Virginiamycin B lyase, here from Actinomycetes, is an enzyme that inactivates streptogramin B antibiotics. The target sequence, which may represent one domain of the protein, was: MNQVSIEEHAVADSAAGPYALTTGPDGALWFTLVHSGEIGRLVPGEEPTSHRLDPTCGPTVITPGPDGALWFVEIAAGQLGRITPDGQITEFPLPDRTARPHAVTVDSDGTAWFTEWGGNRVGTITPDGTLTVHDLPTLHSEPHGIALGPDGAVWTALEIGALARIAPADSTT

The site consisted mostly of loops, together with a few strand residues, and offered aromatic, aliphatic and charged side chains. The starting design was a 64-residue minibinder: QVRISPPGVLVLSLLVERGDAEAFRKEMERVVAKFRRAGQEEQAERLYRILQREHERIRRAQQQ

Predicted complex (target, then binder):
């Protein structure tokens, strides 16, 4: 028989839509509220708090980075975001505000790597704030998740039935 | 056999919630075009009719 216990913790109004969840660099739980446009924070056993974004921005994936902040994407607003544990928010408008960014991961150098599901691109924001996007080679590939691979490259999952490997173009083989 | 992808379902839902008729129209066209590129014309037409009704509801509400 199952040997787990399950305890639910209310963190928002029923319409707010908790979506993605991670442990932040401060040891708290951090989560997105996709329908209300908020970034939530919970220390278990304490009251939840939140940081307001544009209510229409649609925050999706959130993940910690090595510099002590968290990165997130705003699928509806077409932006990347960064929040520090003390609540300082920086937003990075994409060149295409209809690109529908969906997922983000952060590498060991602090570079955020993200997908543009609607725009069919992969992008980066370096620690100095430089944003660059790259078209995927097959049109309409629909990139979803993105992660650091075991080979040191970044990989993204494509709905067309493939994984794309992203590495520096100056590599010789 | 293509499907509406999970991010696409999420975007359409958010645009209904916001009442943004023009953005909804653009996203519904993206979704329908995916089915047509796959040669699934019957499914594309059914989907178009469903989404067009929702688009009209958003448009009417937006004029309030």
């Amino acid at each position: 028989m199952n040997q787990v216990s399950i305890e639910e913790h209310a963190v928002a109004d029923s319409a707010a839509g908790p979506y993605a969840l991670t442990t932040g660099p401060d040891g708290a739980l951090w989560f997105t509220l996709v329908h209300s446009g908020e970034i939530g924070r919970l220390v278990p056993g304490e009251e939840p708090t939140s940081h307001r974004l544009d209510p229409t921005c649609g925050p999706t994936v959130i993940t910690p980075g090595p510099d002590g902040a968290l990165w997130f994407v705003e699928i509806a607003a077409g932006q990347l975001g960064r929040i520090t544990p003390d609540g300082q928010i920086t937003e990075f408008p994409l060149p295409d505000r209809t690109a529908r960014p969906h997922a983000v991961t952060v590498d060991s150098d602090g570079t955020a790597w993200f997908t543009e599901w609607g725009g069919n691109r992969v992008g980066t924001i370096t620690p100095d704030g430089t944003l660059t996007v790259h078209d995927l080679p097959t049109l309409h590939s629909e990139p979803h998740g993105i992660a650091l691979g075991p080979d040191g490259a970044v990989w993204t999952a494509l709905e067309i039935g493939a994984l794309a490997r992203i590495a520096p173009a100056d590599s010789t083989t | 056999q293509v499907r509406i992808s999970p991010p696409g379902v999420l975007v359409l839902s958010l645009l209904v919630e916001r009442g943004d008729a023009e953005a909804f129209r653009k996203e519904m066209e993206r979704v329908v075009a995916k089915f047509r590129r796959a040669g699934q014309e019957e499914q594309a037409e059914r989907l178009y009719r469903i989404l067009q009704r929702e688009h009209e509801r958003i448009r009417r509400a937006q004029q309030q």

Binder S5, in a loop, hydrogen-bonded to target W117 and E142. On the binder's first helix, P7 lay against target H102, W117 and H144, while L10, V11 and L14 covered a patch including target Y19, V34 and I75. On its second helix, E27 formed a salt bridge with target R100, K34 paired with target E142 and E159, and R37 hydrogen-bonded to target H140.

All structures and binding effects described here were computed, and should be read as plausible estimates rather than measurements. Each trial was made from, and compared with, the reference: the top-ranked design up to that point, initially the starting design.

## Trial 1: Positions 5, 7 and 37

S5V+P7L+R37Q was predicted to be very harmful. The variant could not be placed reliably on the target, so its contacts were unknown. The mutations removed the serine hydroxyl, the proline ring and the arginine that reached target H140, but their effects could not be separated.

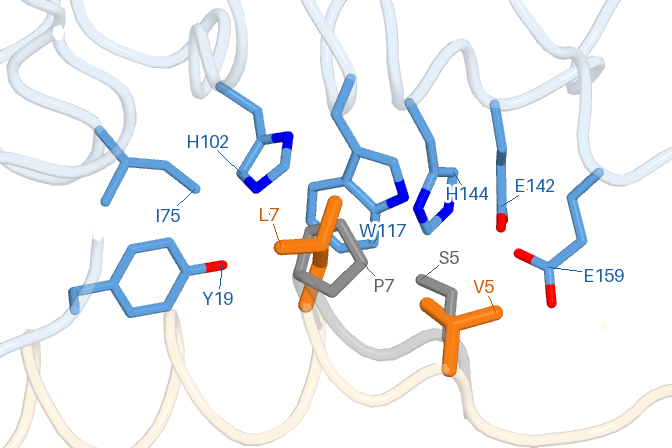
P7L and S5V near target H102, W117, E142 and H144, with old side chains in gray, new ones in orange and target residues in blue. Dashes in these pictures mark polar contacts in a single prediction; the text counts only contacts that most of the models share.

## Trial 2: Positions 14 and 27

With L14T+E27W, predicted affinity decreased sharply. Binder L14 had rested against target V34 and H35, whereas threonine only grazed H35. Tryptophan gave up the salt bridge to target R100 and scarcely reached W117. Either loss, hydrophobic or ionic, could have contributed.

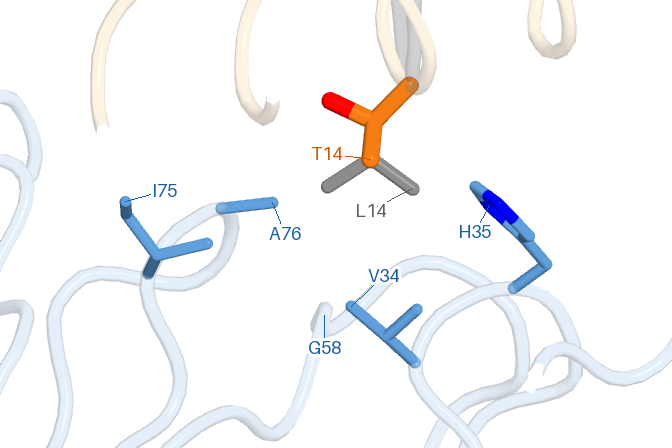
L14T beside target V34 and H35.

## Trial 3: Positions 8 and 10

G8A+L10M was predicted to be harmless, ranking about level with the reference, and was not kept. The alanine methyl group met target W117, which glycine had hardly reached. Methionine retained target Y19 but exchanged V34 and I75 for T60. The changes may have been individually neutral or may have cancelled.

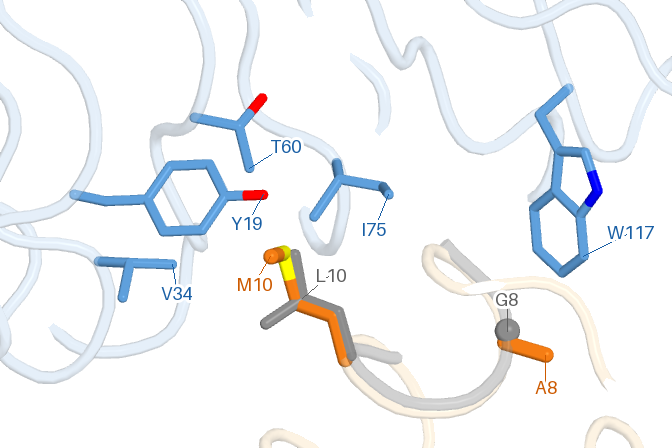
L10M and G8A with target Y19, V34, T60, I75 and W117.

## Trial 4: Positions 3 and 17

R3M+E17R ranked lower. Binder position 3 had only marginal contact with target E159 in either form, and R17 lay against and hydrogen-bonded to target H35 just as glutamate had. The contacts did not explain the decline.

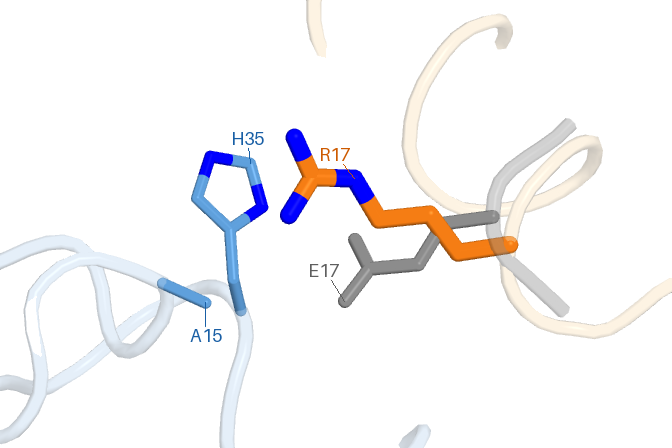
E17R near target A15 and H35.

## Trial 5: Positions 27, 34 and 37

Predicted binding was far weaker for E27S+K34H+R37Q. No dependable arrangement of the complex emerged. The mutations replaced the charged groups that had engaged target R100, E142, E159 and H140, suggesting that the second helix relied on at least some of them.

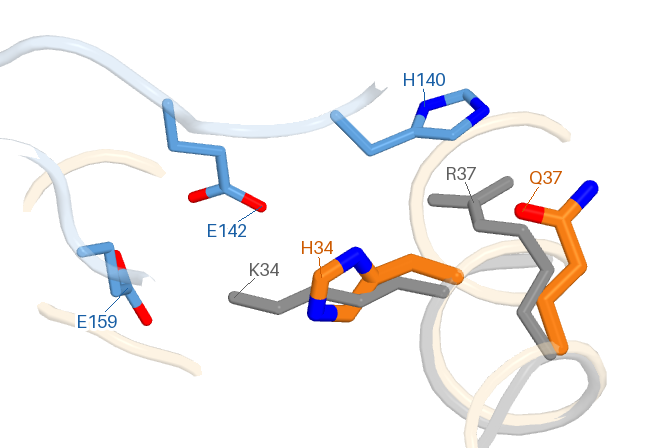
K34H and R37Q, laid onto the reference pose, with target H140, E142 and E159.

## Trial 6: Position 5

S5K was predicted to diminish binding greatly. Lysine reached target H144 and formed a salt bridge with E159, but the hydrogen bonds to W117 and E142 disappeared. The new ion pair apparently could not substitute for a small hydroxyl in this loop.

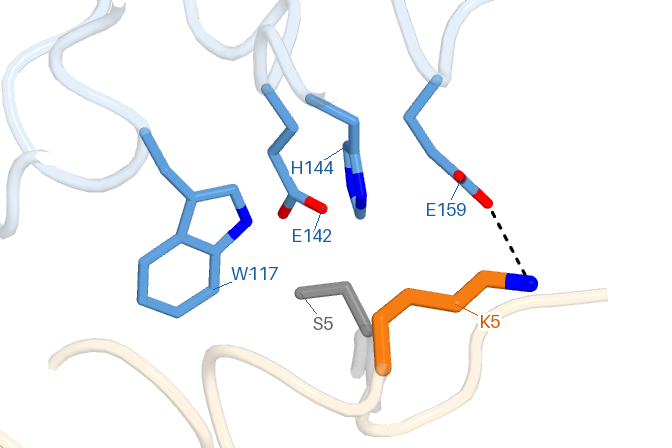
S5K among target W117, E142, H144 and E159.

## Trial 7: Positions 6 and 10

Predicted affinity decreased with P6S+L10V. Serine lost the proline's faint contact with target H144, and the shorter valine kept Y19 but no longer reached V34 or I75. Binder R37 also lost its hydrogen bond to target H140. Reduced hydrophobic coverage or the loss of proline's rigidity may have been responsible.

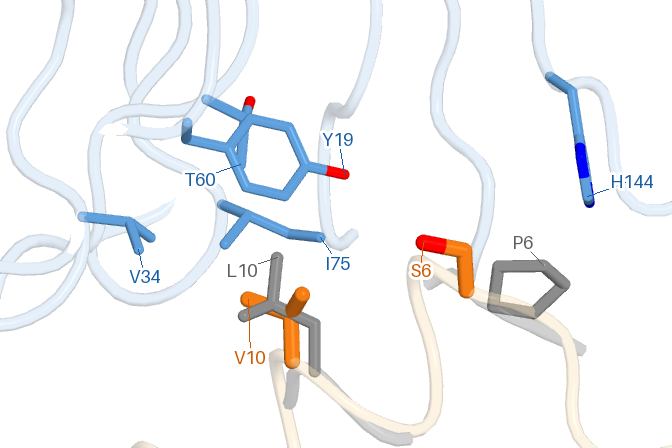
L10V and P6S with target Y19, V34, I75 and H144.

## Trial 8: Position 34

K34F ranked far lower. The aromatic ring settled against target H140 and E142, but could not replace the lysine's salt bridges to E142 and E159. This acidic pair probably favored a positive partner over added nonpolar surface.

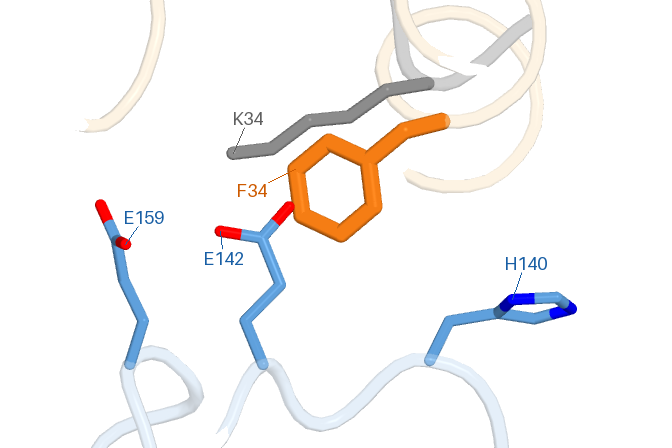
K34F beside target H140, E142 and E159.

## Trial 9: Positions 8 and 15

G8A+L15F was predicted to be helpful and became the reference. Alanine again met target W117. Binder L15 had only brushed target R100, whereas phenylalanine lay against both R100 and A76, plausibly because a broad ring suits an arginine side chain. Trial 3 hinted that L15F mattered more, but neither mutation was tested alone.

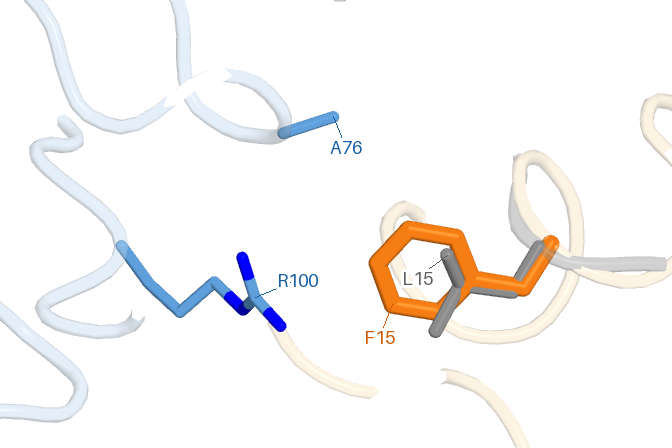
L15F near target A76 and R100.

## Trial 10: Positions 17 and 34

E17N+K34N was predicted to be strongly harmful. Binder N17 kept the hydrogen bond to target H35 but lost the close packing, N34 formed neither of the lysine's salt bridges, and F15 slipped off target A76. The result agreed with a need for positive charge at position 34, although E17N may have contributed.

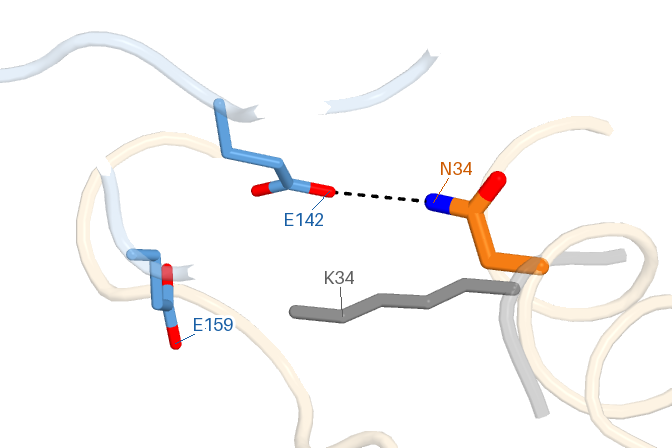
K34N opposite target E142 and E159.

## Trial 11: Position 27

E27D was predicted to boost binding and was carried forward. Aspartate preserved the salt bridge to target R100 and also nestled against that residue. Binder K26 gained contact with target T98, and binder R30 hydrogen-bonded to the T98 backbone, although binder E17 loosened against target H35. The shorter acid may have let the second helix sit closer.

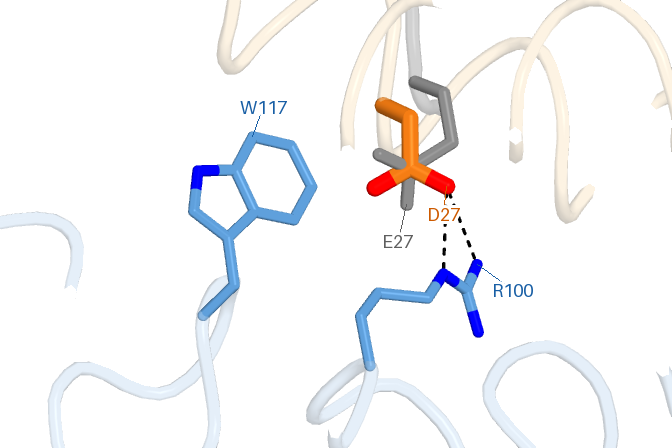
E27D with target R100 and W117.

## Trial 12: Position 7

Predicted binding was weaker with P7F. Phenylalanine contacted target H102, W117 and H144, as proline had. Binder S5 leaned onto target W117 and lost its hydrogen bond to E142. The larger ring thus found no new partner, though the cause of the decline was uncertain.

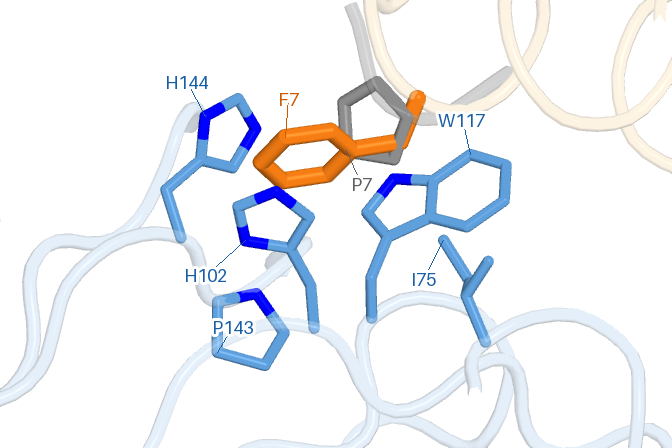
P7F among target H102, W117 and H144.

## Trial 13: Positions 5, 17 and 30

S5V+E17Q+R30V ranked far below the reference. Binder Q17 gained a hydrogen bond to target H35, but V5 traded the serine's hydrogen bonds for contact with target H144 and E159. Binder V30 made no persistent contact, whereas arginine had reached target T98, W117 and G118, and the contacts of binder F15 with target A76 and of K26 with T98 also vanished. Removing a positive charge near target R100 evidently did not compensate.

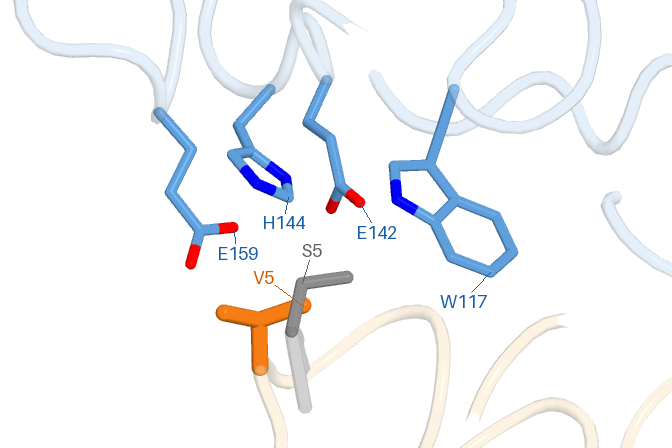
S5V near target W117, E142, H144 and E159.

## Trial 14: Positions 7, 11 and 18

Predicted affinity increased with P7F+V11T+R18A, which became the reference. Binder F7 and S5 behaved as in trial 12. Threonine kept the valine's contact with target I75 and added R100, while A18 stayed against target T56 despite losing the arginine's hydrogen bonds to the V34 and T56 backbone. Binder L14 and E17 both closed onto target H35.

Since P7F alone had ranked lower, the gain presumably depended on V11T, R18A or both, perhaps through a reseating of the first helix.

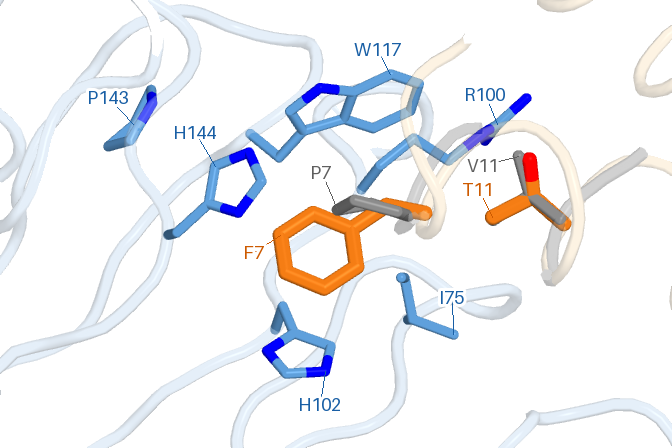
P7F and V11T with target I75, R100, H102, W117 and H144.

## Trial 15: Position 27

D27G was predicted to diminish binding. Glycine lost both the salt bridge and the packing with target R100, and binder K26 left target T98. This supported the value of an acid here, although glycine may also have destabilized the helix.

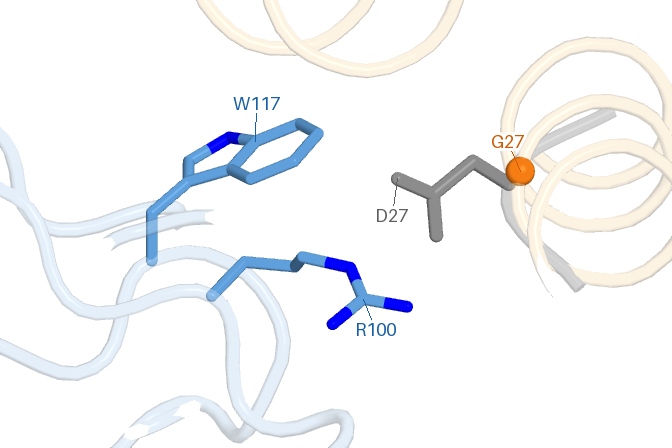
D27G near target R100 and W117.

## Trial 16: Position 8

A8E ranked lower. Glutamate still touched target W117, but brought a negative charge near target E142. Binder S5 and K34 lost their packing with target W117 and E142, respectively, and binder R30 lost its hydrogen bond to target G118. Repulsion and added bulk were both plausible causes.

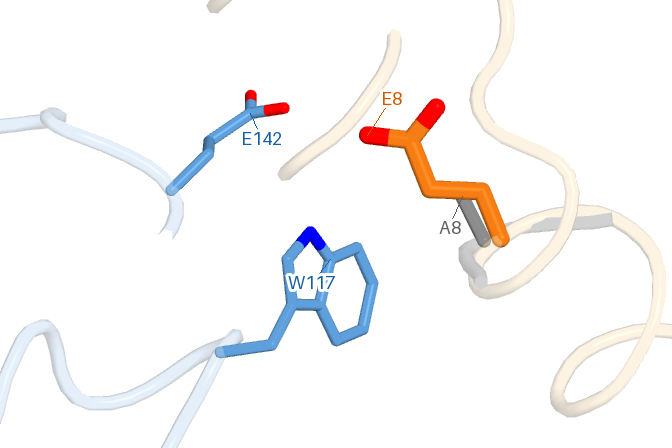
A8E beside target W117 and E142.

## Trial 17: Positions 3, 5 and 30

For R3M+S5D+R30H, predicted affinity decreased steeply. Binder M3 made no lasting contact, and D5 lost the hydrogen bond to target W117 while approaching the similarly charged E142 and E159. Binder H30 met target W117 and hydrogen-bonded to E142, but gave up the arginine's bonds to the T98 and G118 backbone. Both repulsion and lost hydrogen bonds may have counted.

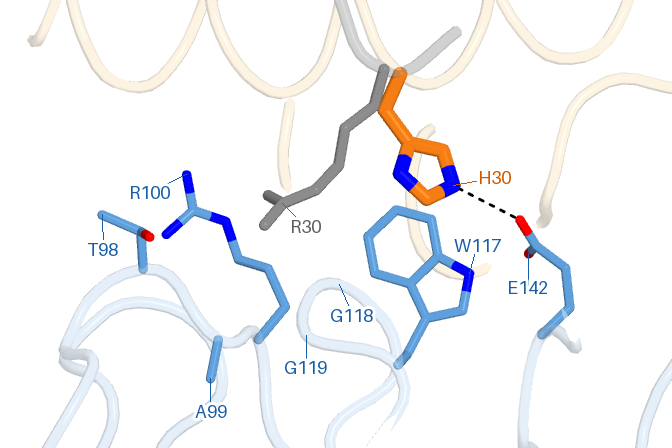
R30H with target T98, R100, W117, G118 and E142.

## Trial 18: Positions 10, 23 and 26

L10Y+A23Q+K26D was predicted to be harmful. Tyrosine added target T60 to the leucine's contacts with Y19 and I75, and binder Q23 formed new hydrogen bonds with target A76 and R100. However, binder D26 only skimmed target T98, T11 lost target I75, and L14 lost target H35. The new contacts may have come at the expense of the existing fit.

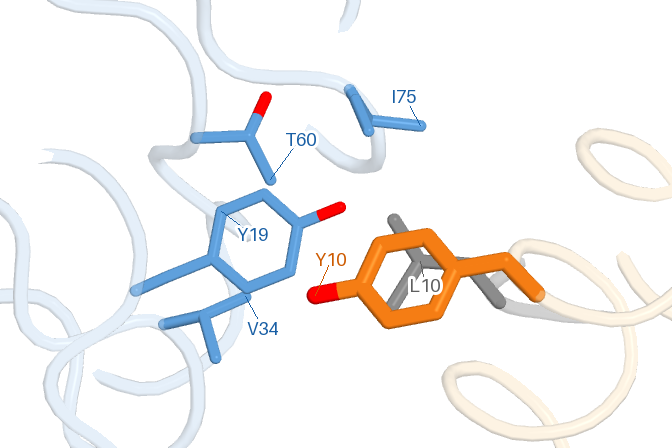
L10Y among target Y19, V34, T60 and I75.

## The final design

The best design came from trial 14 and carried P7F+G8A+V11T+L15F+R18A+E27D. It ranked far higher than the starting design, and its interface was predicted with confidence. Its sequence was: QVRISPFAVLTLSLFVEAGDAEAFRKDMERVVAKFRRAGQEEQAERLYRILQREHERIRRAQQQ

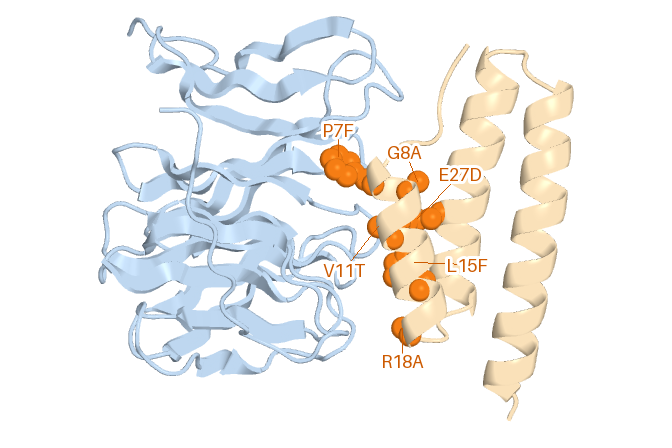
The final complex, with the target in pale blue, the binder in pale orange and side chains that differ from the start as orange spheres.

## What the target wants from a binder

The predictions favored a largely nonpolar first helix and a charged second helix. The clearest preferences, each supported by a single mutation, were for serine at binder position 5, hydrogen-bonding to target W117; alanine over glutamate at 8, against the same ring; aspartate at 27, paired with target R100; and lysine at 34, bridging target E142 and E159.

Other preferences rested on combined mutations. They included leucine at binder positions 10 and 14, covering target Y19, I75, V34 and H35, with methionine apparently tolerated at 10, and phenylalanine at 15, against target A76 and R100. Binder F7, against target H102, W117 and H144, was favored only alongside T11 and A18. Binder E17, K26, R30 and R37 completed the interface at target H35, T98, G118 and H140, respectively, and no variant that replaced any of them ranked higher.

The predictions argued against replacing the serine at 5, removing the charge at 27 or 34, placing acids near target E142 and E159, and shortening the leucines at 10 and 14. New contacts were not enough when established ones were lost in exchange.